The surface this nanobody covers on its target, a RidA family protein from Clostridia, spans the strands near the N-terminus and the end of a helix. Hydrophobic side chains from both form a patch bordered by acidic and basic residues.

Target sequence: MEIQRFDKRPGCSRVVIHNHVAYFTGHVAAGKQPTLREQGEAVLKRYDELFERFGLKKENILYSNAYVQDISKYKEEFEPIFNEWCGTENAPAGVTVQALCADPDYLLELALIVATD

Starting nanobody: QVQLVESGGGLVQAGGSLRLSCAASESISSLDVMGWFRQAPGPEREFVATIDLKDGDTYYRNSVKGRFTISRDNAKNTVYLQMNNMKPEDTAVYYCAASRGKVGFSPKIYDYWGQGTQVTVSS

Backbone model:
Amino acid sequence: MEIQRFDKRPGCSRVVIHNHVAYFTGHVAAGKQPTLREQGEAVLKRYDELFERFGLKKENILYSNAYVQDISKYKEEFEPIFNEWCGTENAPAGVTVQALCADPDYLLELALIVATD
Amino acid sequence: QVQLVESGGGLVQAGGSLRLSCAASESISSLDVMGWFRQAPGPEREFVATIDLKDGDTYYRNSVKGRFTISRDNAKNTVYLQMNNMKPEDTAVYYCAASRGKVGFSPKIYDYWGQGTQVTVSS
Repeated sequence: MEIQRFDKRPGCSRVVIHNHVAYFTGHVAAGKQPTLREQGEAVLKRYDELFERFGLKKENILYSNAYVQDISKYKEEFEPIFNEWCGTENAPAGVTVQALCADPDYLLELALIVATD
Repeated sequence: QVQLVESGGGLVQAGGSLRLSCAASESISSLDVMGWFRQAPGPEREFVATIDLKDGDTYYRNSVKGRFTISRDNAKNTVYLQMNNMKPEDTAVYYCAASRGKVGFSPKIYDYWGQGTQVTVSS
């Protein structure tokens, strides 16, 4: 099947779709809010906009890659809002690890892989 | 503002072909995206095909890839949908849509819509 690329920039596409799967670039909170919870909410809102644009459903998320600057804050500040956002009935596979993002003011970077249905 | 008028719908036998046209009331070079959606009996319009008018890239619903082709004629301010090897499940009202935004598959991101043209595929 043909590879489809959207929002192309030098060296990056925001979304690549191939074989009924959408691969999203990692998203950070451009507003650099002071807490992981606030940045998490901003990132999930951005994904809501993208899901609407491409007609995607949260129950079709296959995999989440979450990179968190301070992993000790994950369980309290991000995990609850992510679980509520995507729902627990069809929770994706995934990984959450501690990592420094390219800009240290980003407390979270989230990349999703989503079935297009 | 922008008015879209579809034409070319009708009855076709399975395996046949039909070409839809969508004429725009202003130059399509002033738009960013045009495309086709369809609605069978039921609540939702489904994505069929779109063309990014800035770079010419085309995008298709998986079930129509290889059978349908979207194209444009800037001189006529018209976008076409060539539908080949048609199947009974292609039966629907086909709508032309346009936007001054980014390409996508949801009806909600398209600002301008035609009135629709019926396509019926008999077995």

All structures and outcomes here are computed predictions, and real binding may differ. Residues are numbered sequentially along each chain, not by an antibody scheme.

The binder's CDR2 lies against target strand residues Q4 to K8, while CDR3 reaches across the target's hydrophobic F6, I17 and F54 to its helical E52 and R53. Each variant is made from and compared with the reference, the best design so far.

## Variant 1: I109Y

I109, in the binder's CDR3, rests against target R53. With tyrosine here, the design ranks far lower and cannot be placed reliably on the target. The rigid ring may be too bulky for this spot.

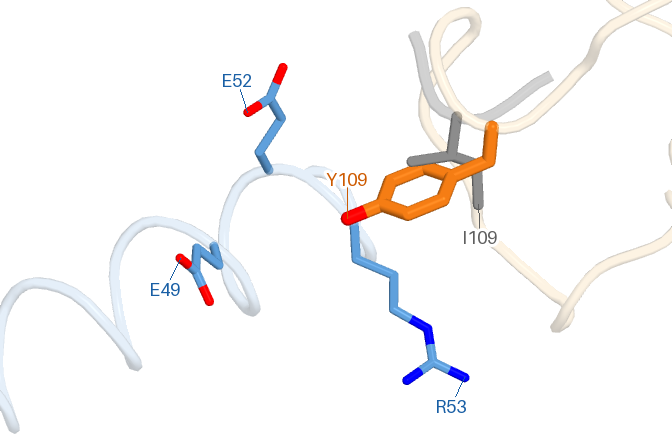
I109Y near target E49, E52 and R53, with the old side chain gray, the new one orange and target residues blue. In every panel, a dashed line is a polar contact in that particular model; only those that persist from model to model count as bonds in the text.

## Variant 2: Y59N

Binder Y59, in CDR2, lies against target Q4 and F6 and hydrogen-bonds to the backbone of target R5. Asparagine ranks lower, and the binding mode becomes uncertain. A short amide probably cannot cover the strand as the ring does.

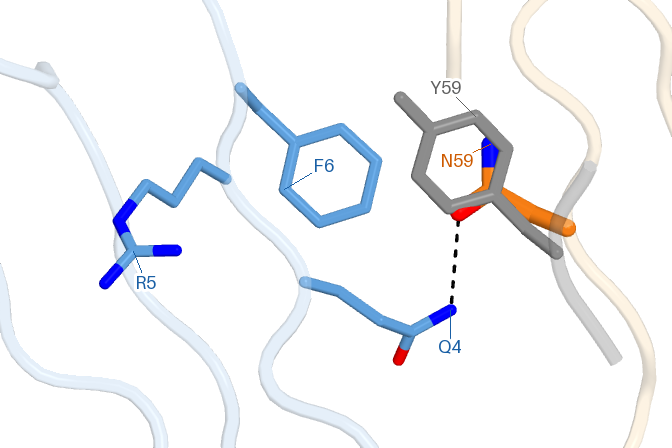
Y59N beside target Q4, R5 and F6.

## Variant 3: K108E

This substitution reverses the charge of binder K108, which leans on target E52 and forms a salt bridge with it. Affinity is expected to fall sharply. No dependable complex emerges, plausibly because attraction has turned into repulsion.

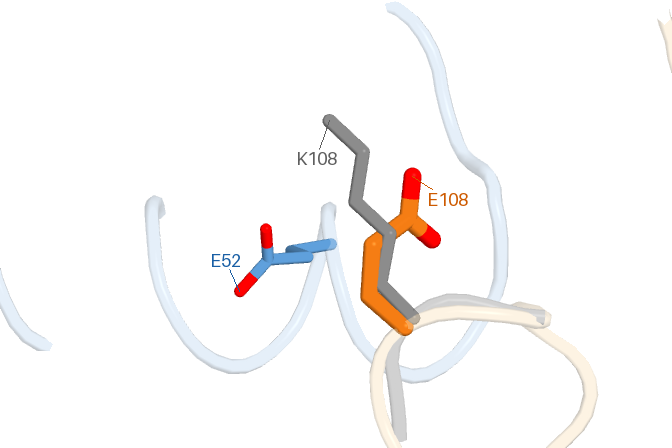
K108E overlaid on the reference pose, with target E52.

## Variant 4: K102D

Binder K102 touches target D7 and R53, forming a salt bridge with D7 despite the nearby positive charges of target R14, R46 and R53. Aspartate ranks far lower, with no clear docking position. An acid might suit the arginines, but it likely repels D7.

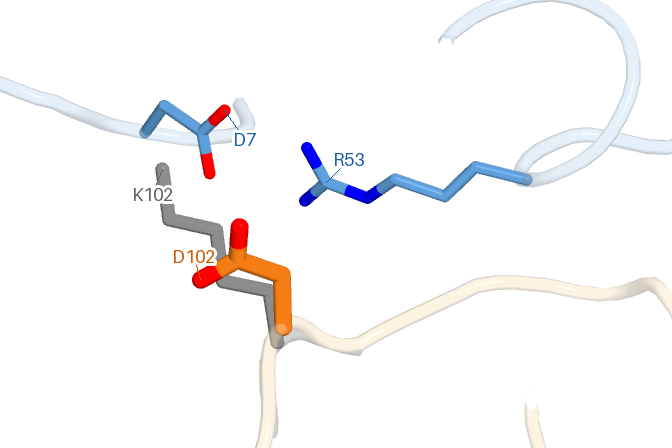
K102D with target D7 and R53.

## Variant 5: F105L

Binder F105 sits on target F6, I17 and F54, and its backbone hydrogen-bonds to that of target R53. Leucine is expected to enhance affinity, and this variant becomes the reference.

L105 keeps the backbone bond and both phenylalanine contacts but gives up I17, while binder framework residue K65 now meets target E2. A smaller hydrophobic side chain may let the loop settle more comfortably.

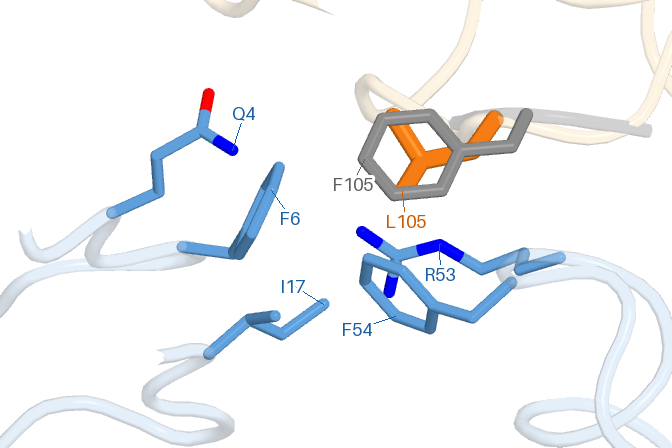
F105L among target Q4, F6, I17, R53 and F54.

## Variant 6: D32N

D32, in the binder's CDR1, has no lasting contact with the target. Its neutral counterpart, asparagine, ranks higher and joins F105L in the reference. N32 also lacks a consistent partner, so the contacts do not explain the gain.

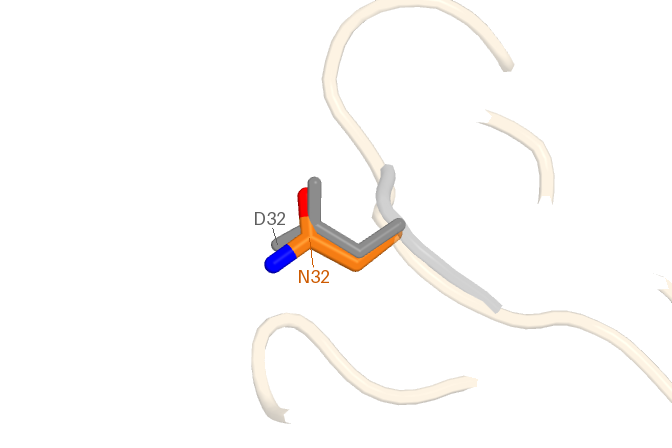
D32N, with no target residue close enough to draw.

## Variant 7: V103T and G104R

Binder V103 contacts target F6 and hydrogen-bonds through its backbone to target R53, which binder G104 only grazes. The double substitution ranks far lower and leaves the pose unresolved. Threonine brings polarity to a hydrophobic contact, and arginine puts bulk and positive charge near R53; either could be responsible.

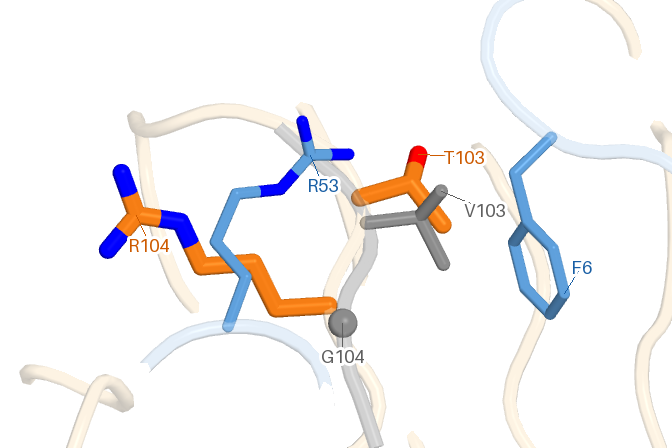
V103T and G104R overlaid on the reference pose, with target F6 and R53.

## Variant 8: V103Y

Here only binder V103 changes, offering target F6 an aromatic neighbor. A large reduction in affinity is predicted. The binder finds no convincing placement, suggesting that the loop accommodates a large ring poorly.

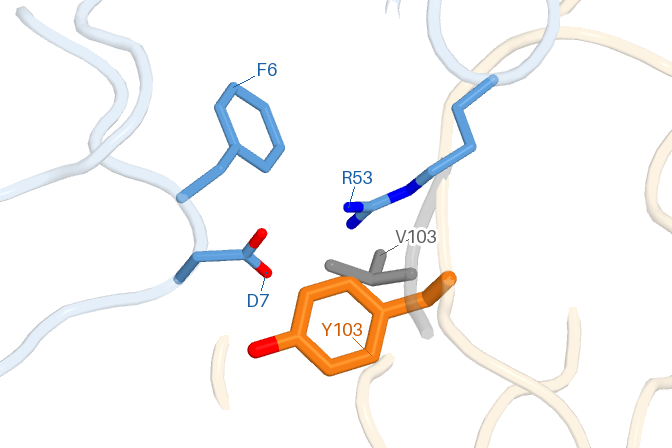
V103Y near target F6, D7 and R53.

## Variant 9: D55N

This substitution neutralizes binder D55, a CDR2 residue without a regular target partner. The ranking is essentially unchanged, and the reference keeps aspartate. N55 does not engage the target either, so the charge seems to matter little.

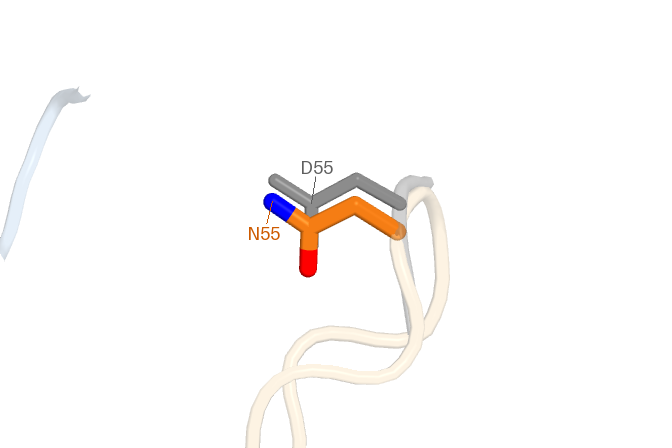
D55N, with no target residue within drawing range.

## Variant 10: L105A and I109P

Binder L105 nestles against target F6 and F54, and binder I109 now touches target E52 as well as R53. Replacing both is expected to reduce affinity greatly, and no reliable pose remains. Alanine removes hydrophobic surface and proline constrains the backbone, but their effects cannot be separated.

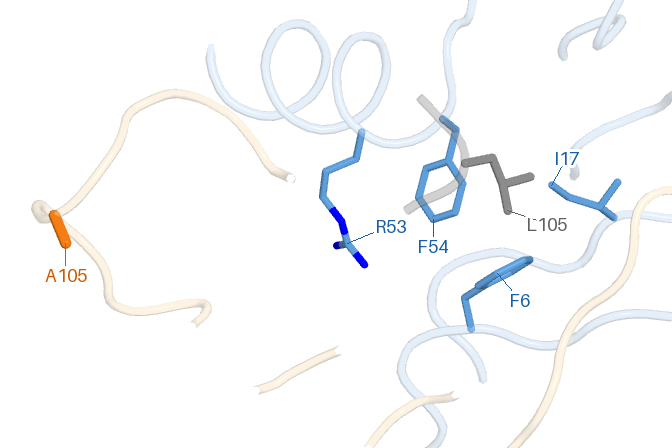
L105A overlaid on the reference pose, with target F6, I17, R53 and F54.

## Variant 11: Y59K and I109P

The same proline, beside target E52 and R53, is paired with lysine in place of binder Y59, the ring covering target Q4 and F6. This variant ranks far lower, and its docking is uncertain. The strand and helix contacts may both suffer, though neither substitution can be singled out.

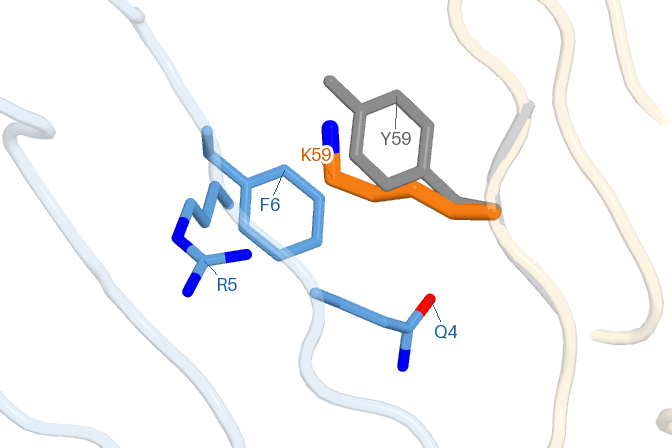
Y59K overlaid on the reference pose, with target Q4, R5 and F6.

## Variant 12: K102F

In the current reference, binder K102 touches target R53 and lies near the like charges of that residue and target R14. Uncharged phenylalanine ranks lower, although it still contacts R53. Together with K102D, this suggests that lysine is useful near target D7, even though this reference shows no salt bridge between them.

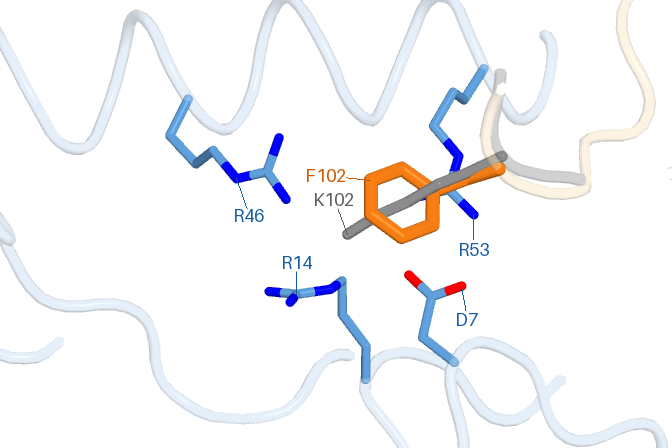
K102F among target D7, R14, R46 and R53.

## Variant 13: L105V

Valine shortens binder L105, which spans target F6 and F54. The design drops far below the reference. V105 retains F54 and the backbone bond to target R53 but loses F6, so reaching both rings appears important.

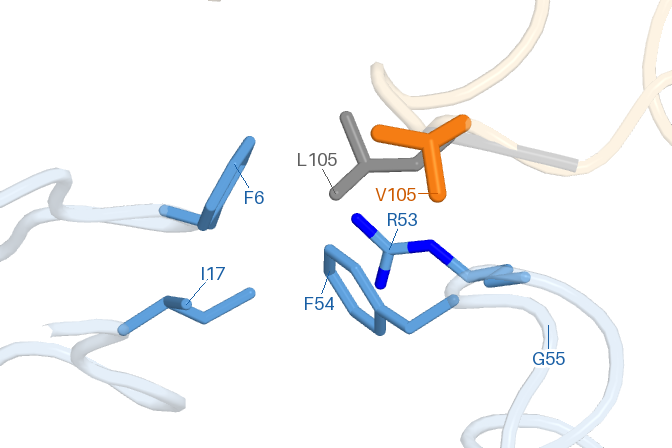
L105V with target F6, I17, R53, F54 and G55.

## Variant 14: S106T and I109M

Binder S106 hydrogen-bonds to the backbones of target E52 and R53, the same residues that binder I109 rests on. Together, the substitutions rank higher, and both enter the reference.

T106 keeps only the bond to E52, M109 lies along R53, and binder K108 recovers the salt bridge with E52 seen in the starting design. Flexible methionine may fit where tyrosine did not, but the gain could come from either substitution or both.

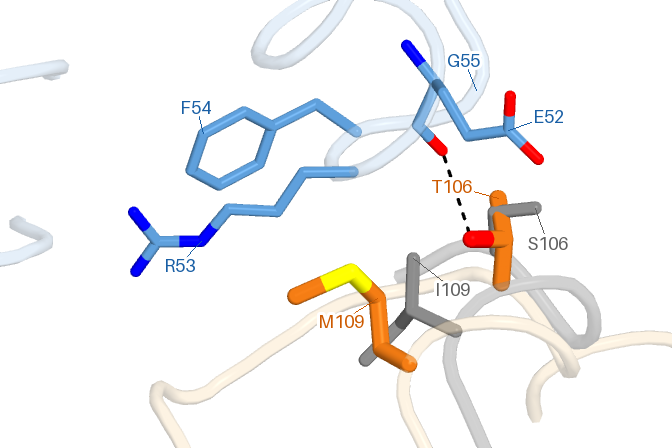
S106T and I109M beside target E52, R53, F54 and G55.

## Variant 15: V103Y

Tyrosine is now tried in the updated reference, where binder V103 still touches target F6 and bonds to target R53. Again it ranks far lower.

Y103 preserves both contacts, binder D55 gains a salt bridge with target K8, and binder T106 bonds to the R53 backbone. However, binder Y60 loses its backbone hydrogen bond to target Q4, and binder K102 loses the salt bridge it had regained with target D7. The ring probably shifts the interface at a cost the new bonds cannot repay.

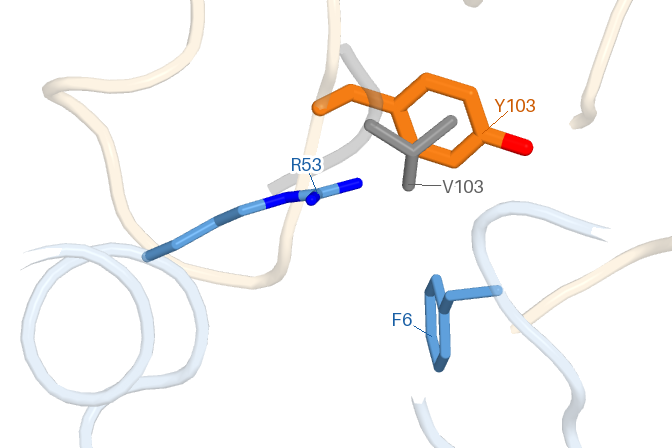
V103Y with target F6 and R53.

## Variant 16: D55N

Binder D55, which now just brushes target K8, is again exchanged for asparagine. Predicted affinity stays about level, and the reference stands. N55 has no persistent contact, so the marginal one with K8 apparently contributes little.

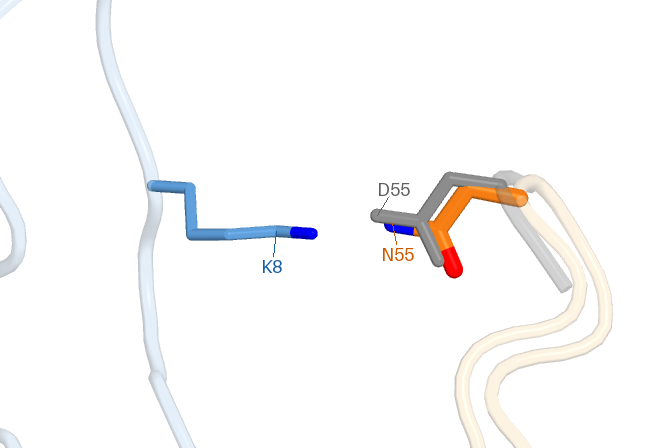
D55N near target K8.

## Variant 17: T106V

Binder T106 hydrogen-bonds to the backbone of target E52; valine has a similar shape but no hydroxyl. The swap is expected to reduce affinity. V106 leans on target R53 and the bond disappears, pointing to the hydroxyl as the useful feature.

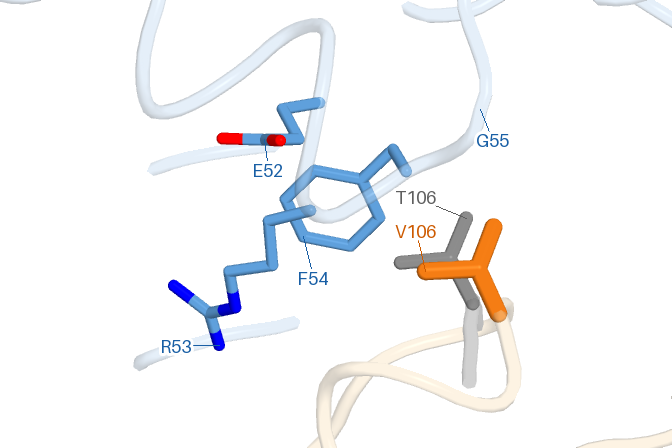
T106V beside target E52, R53, F54 and G55.

## Variant 18: Y59H

Histidine puts a smaller ring where binder Y59 engages target Q4, R5 and F6. It ranks far lower. H59 holds only F6, and binder framework residue N62 loses its packing and hydrogen bond with target H20. Tyrosine's size and hydroxyl likely help seat this side of the nanobody.

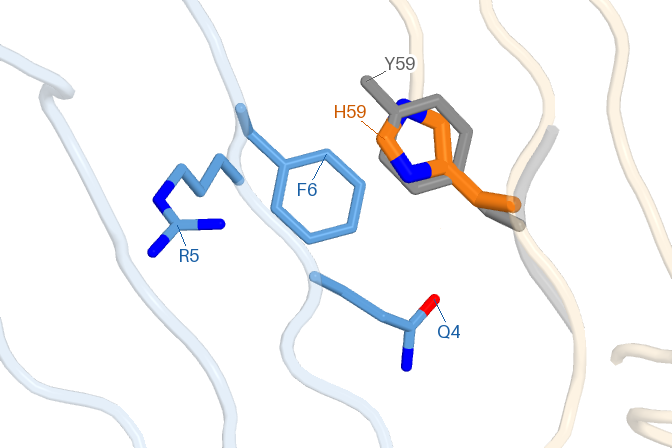
Y59H against target Q4, R5 and F6.

## Variant 19: L31I and Y59H

Histidine again replaces binder Y59 on the target strand, this time alongside a substitution at binder L31, a CDR1 residue with no sustained target contact. The pair ranks lower, though less severely than Y59H alone.

H59 touches target F6 and bonds to the target R5 backbone, but misses Q4, and binder N62 again loses target H20. I31 gains no partner, so any softening of the loss is presumably indirect.

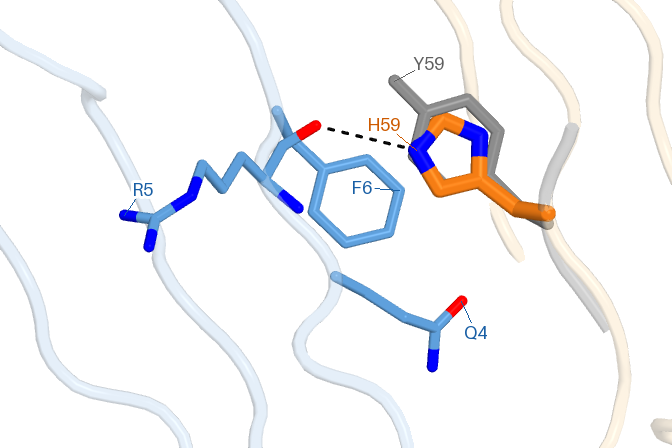
Y59H in the double variant, with target Q4, R5 and F6.

## The final design

The best design overall is variant 14, carrying D32N, F105L, S106T and I109M. It ranks far higher than the start, and its interface is predicted with moderate confidence.

Final sequence: QVQLVESGGGLVQAGGSLRLSCAASESISSLNVMGWFRQAPGPEREFVATIDLKDGDTYYRNSVKGRFTISRDNAKNTVYLQMNNMKPEDTAVYYCAASRGKVGLTPKMYDYWGQGTQVTVSS

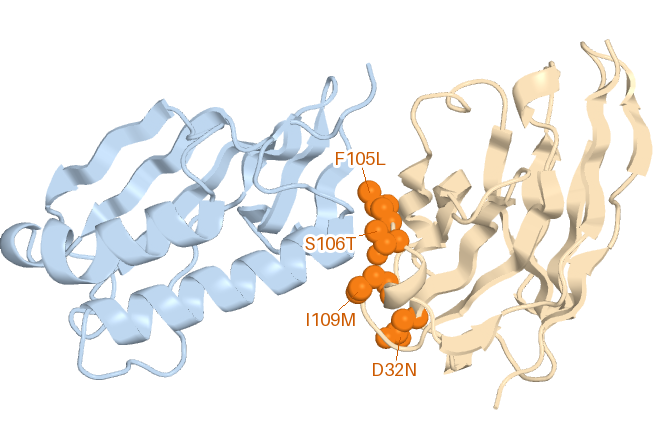
The final complex, with the target pale blue, the binder pale orange and side chains that differ from the start as orange spheres.

## What this target wants from a binder

At the hydrophobic patch, the predictions favor closely sized aliphatic side chains. Binder position 105 does best with leucine, which reaches target F6 and F54; phenylalanine ranks lower and valine far lower. Position 103 prefers compact valine to tyrosine.

Along the strand, they favor tyrosine at binder position 59 over asparagine or histidine. Binder D57, Y60 and N62 add contacts with target K8, Q4 and H20, respectively, though these positions are untested.

At the helix, the modelled preference is for a small hydroxyl side chain at binder position 106, lysine at 108 facing target E52, and methionine or isoleucine at 109 against target R53. Lysine is also favored at binder position 102, near target D7, despite the surrounding arginines. Away from the interface, asparagine at binder position 32 helps for reasons that remain unclear.

The predictions argue against acids at binder positions 102 and 108, tyrosine at 103 and 109, and side chains smaller than leucine at 105. Proline at 109, threonine at 103 and arginine at 104 also warrant caution, although each appears only alongside another substitution.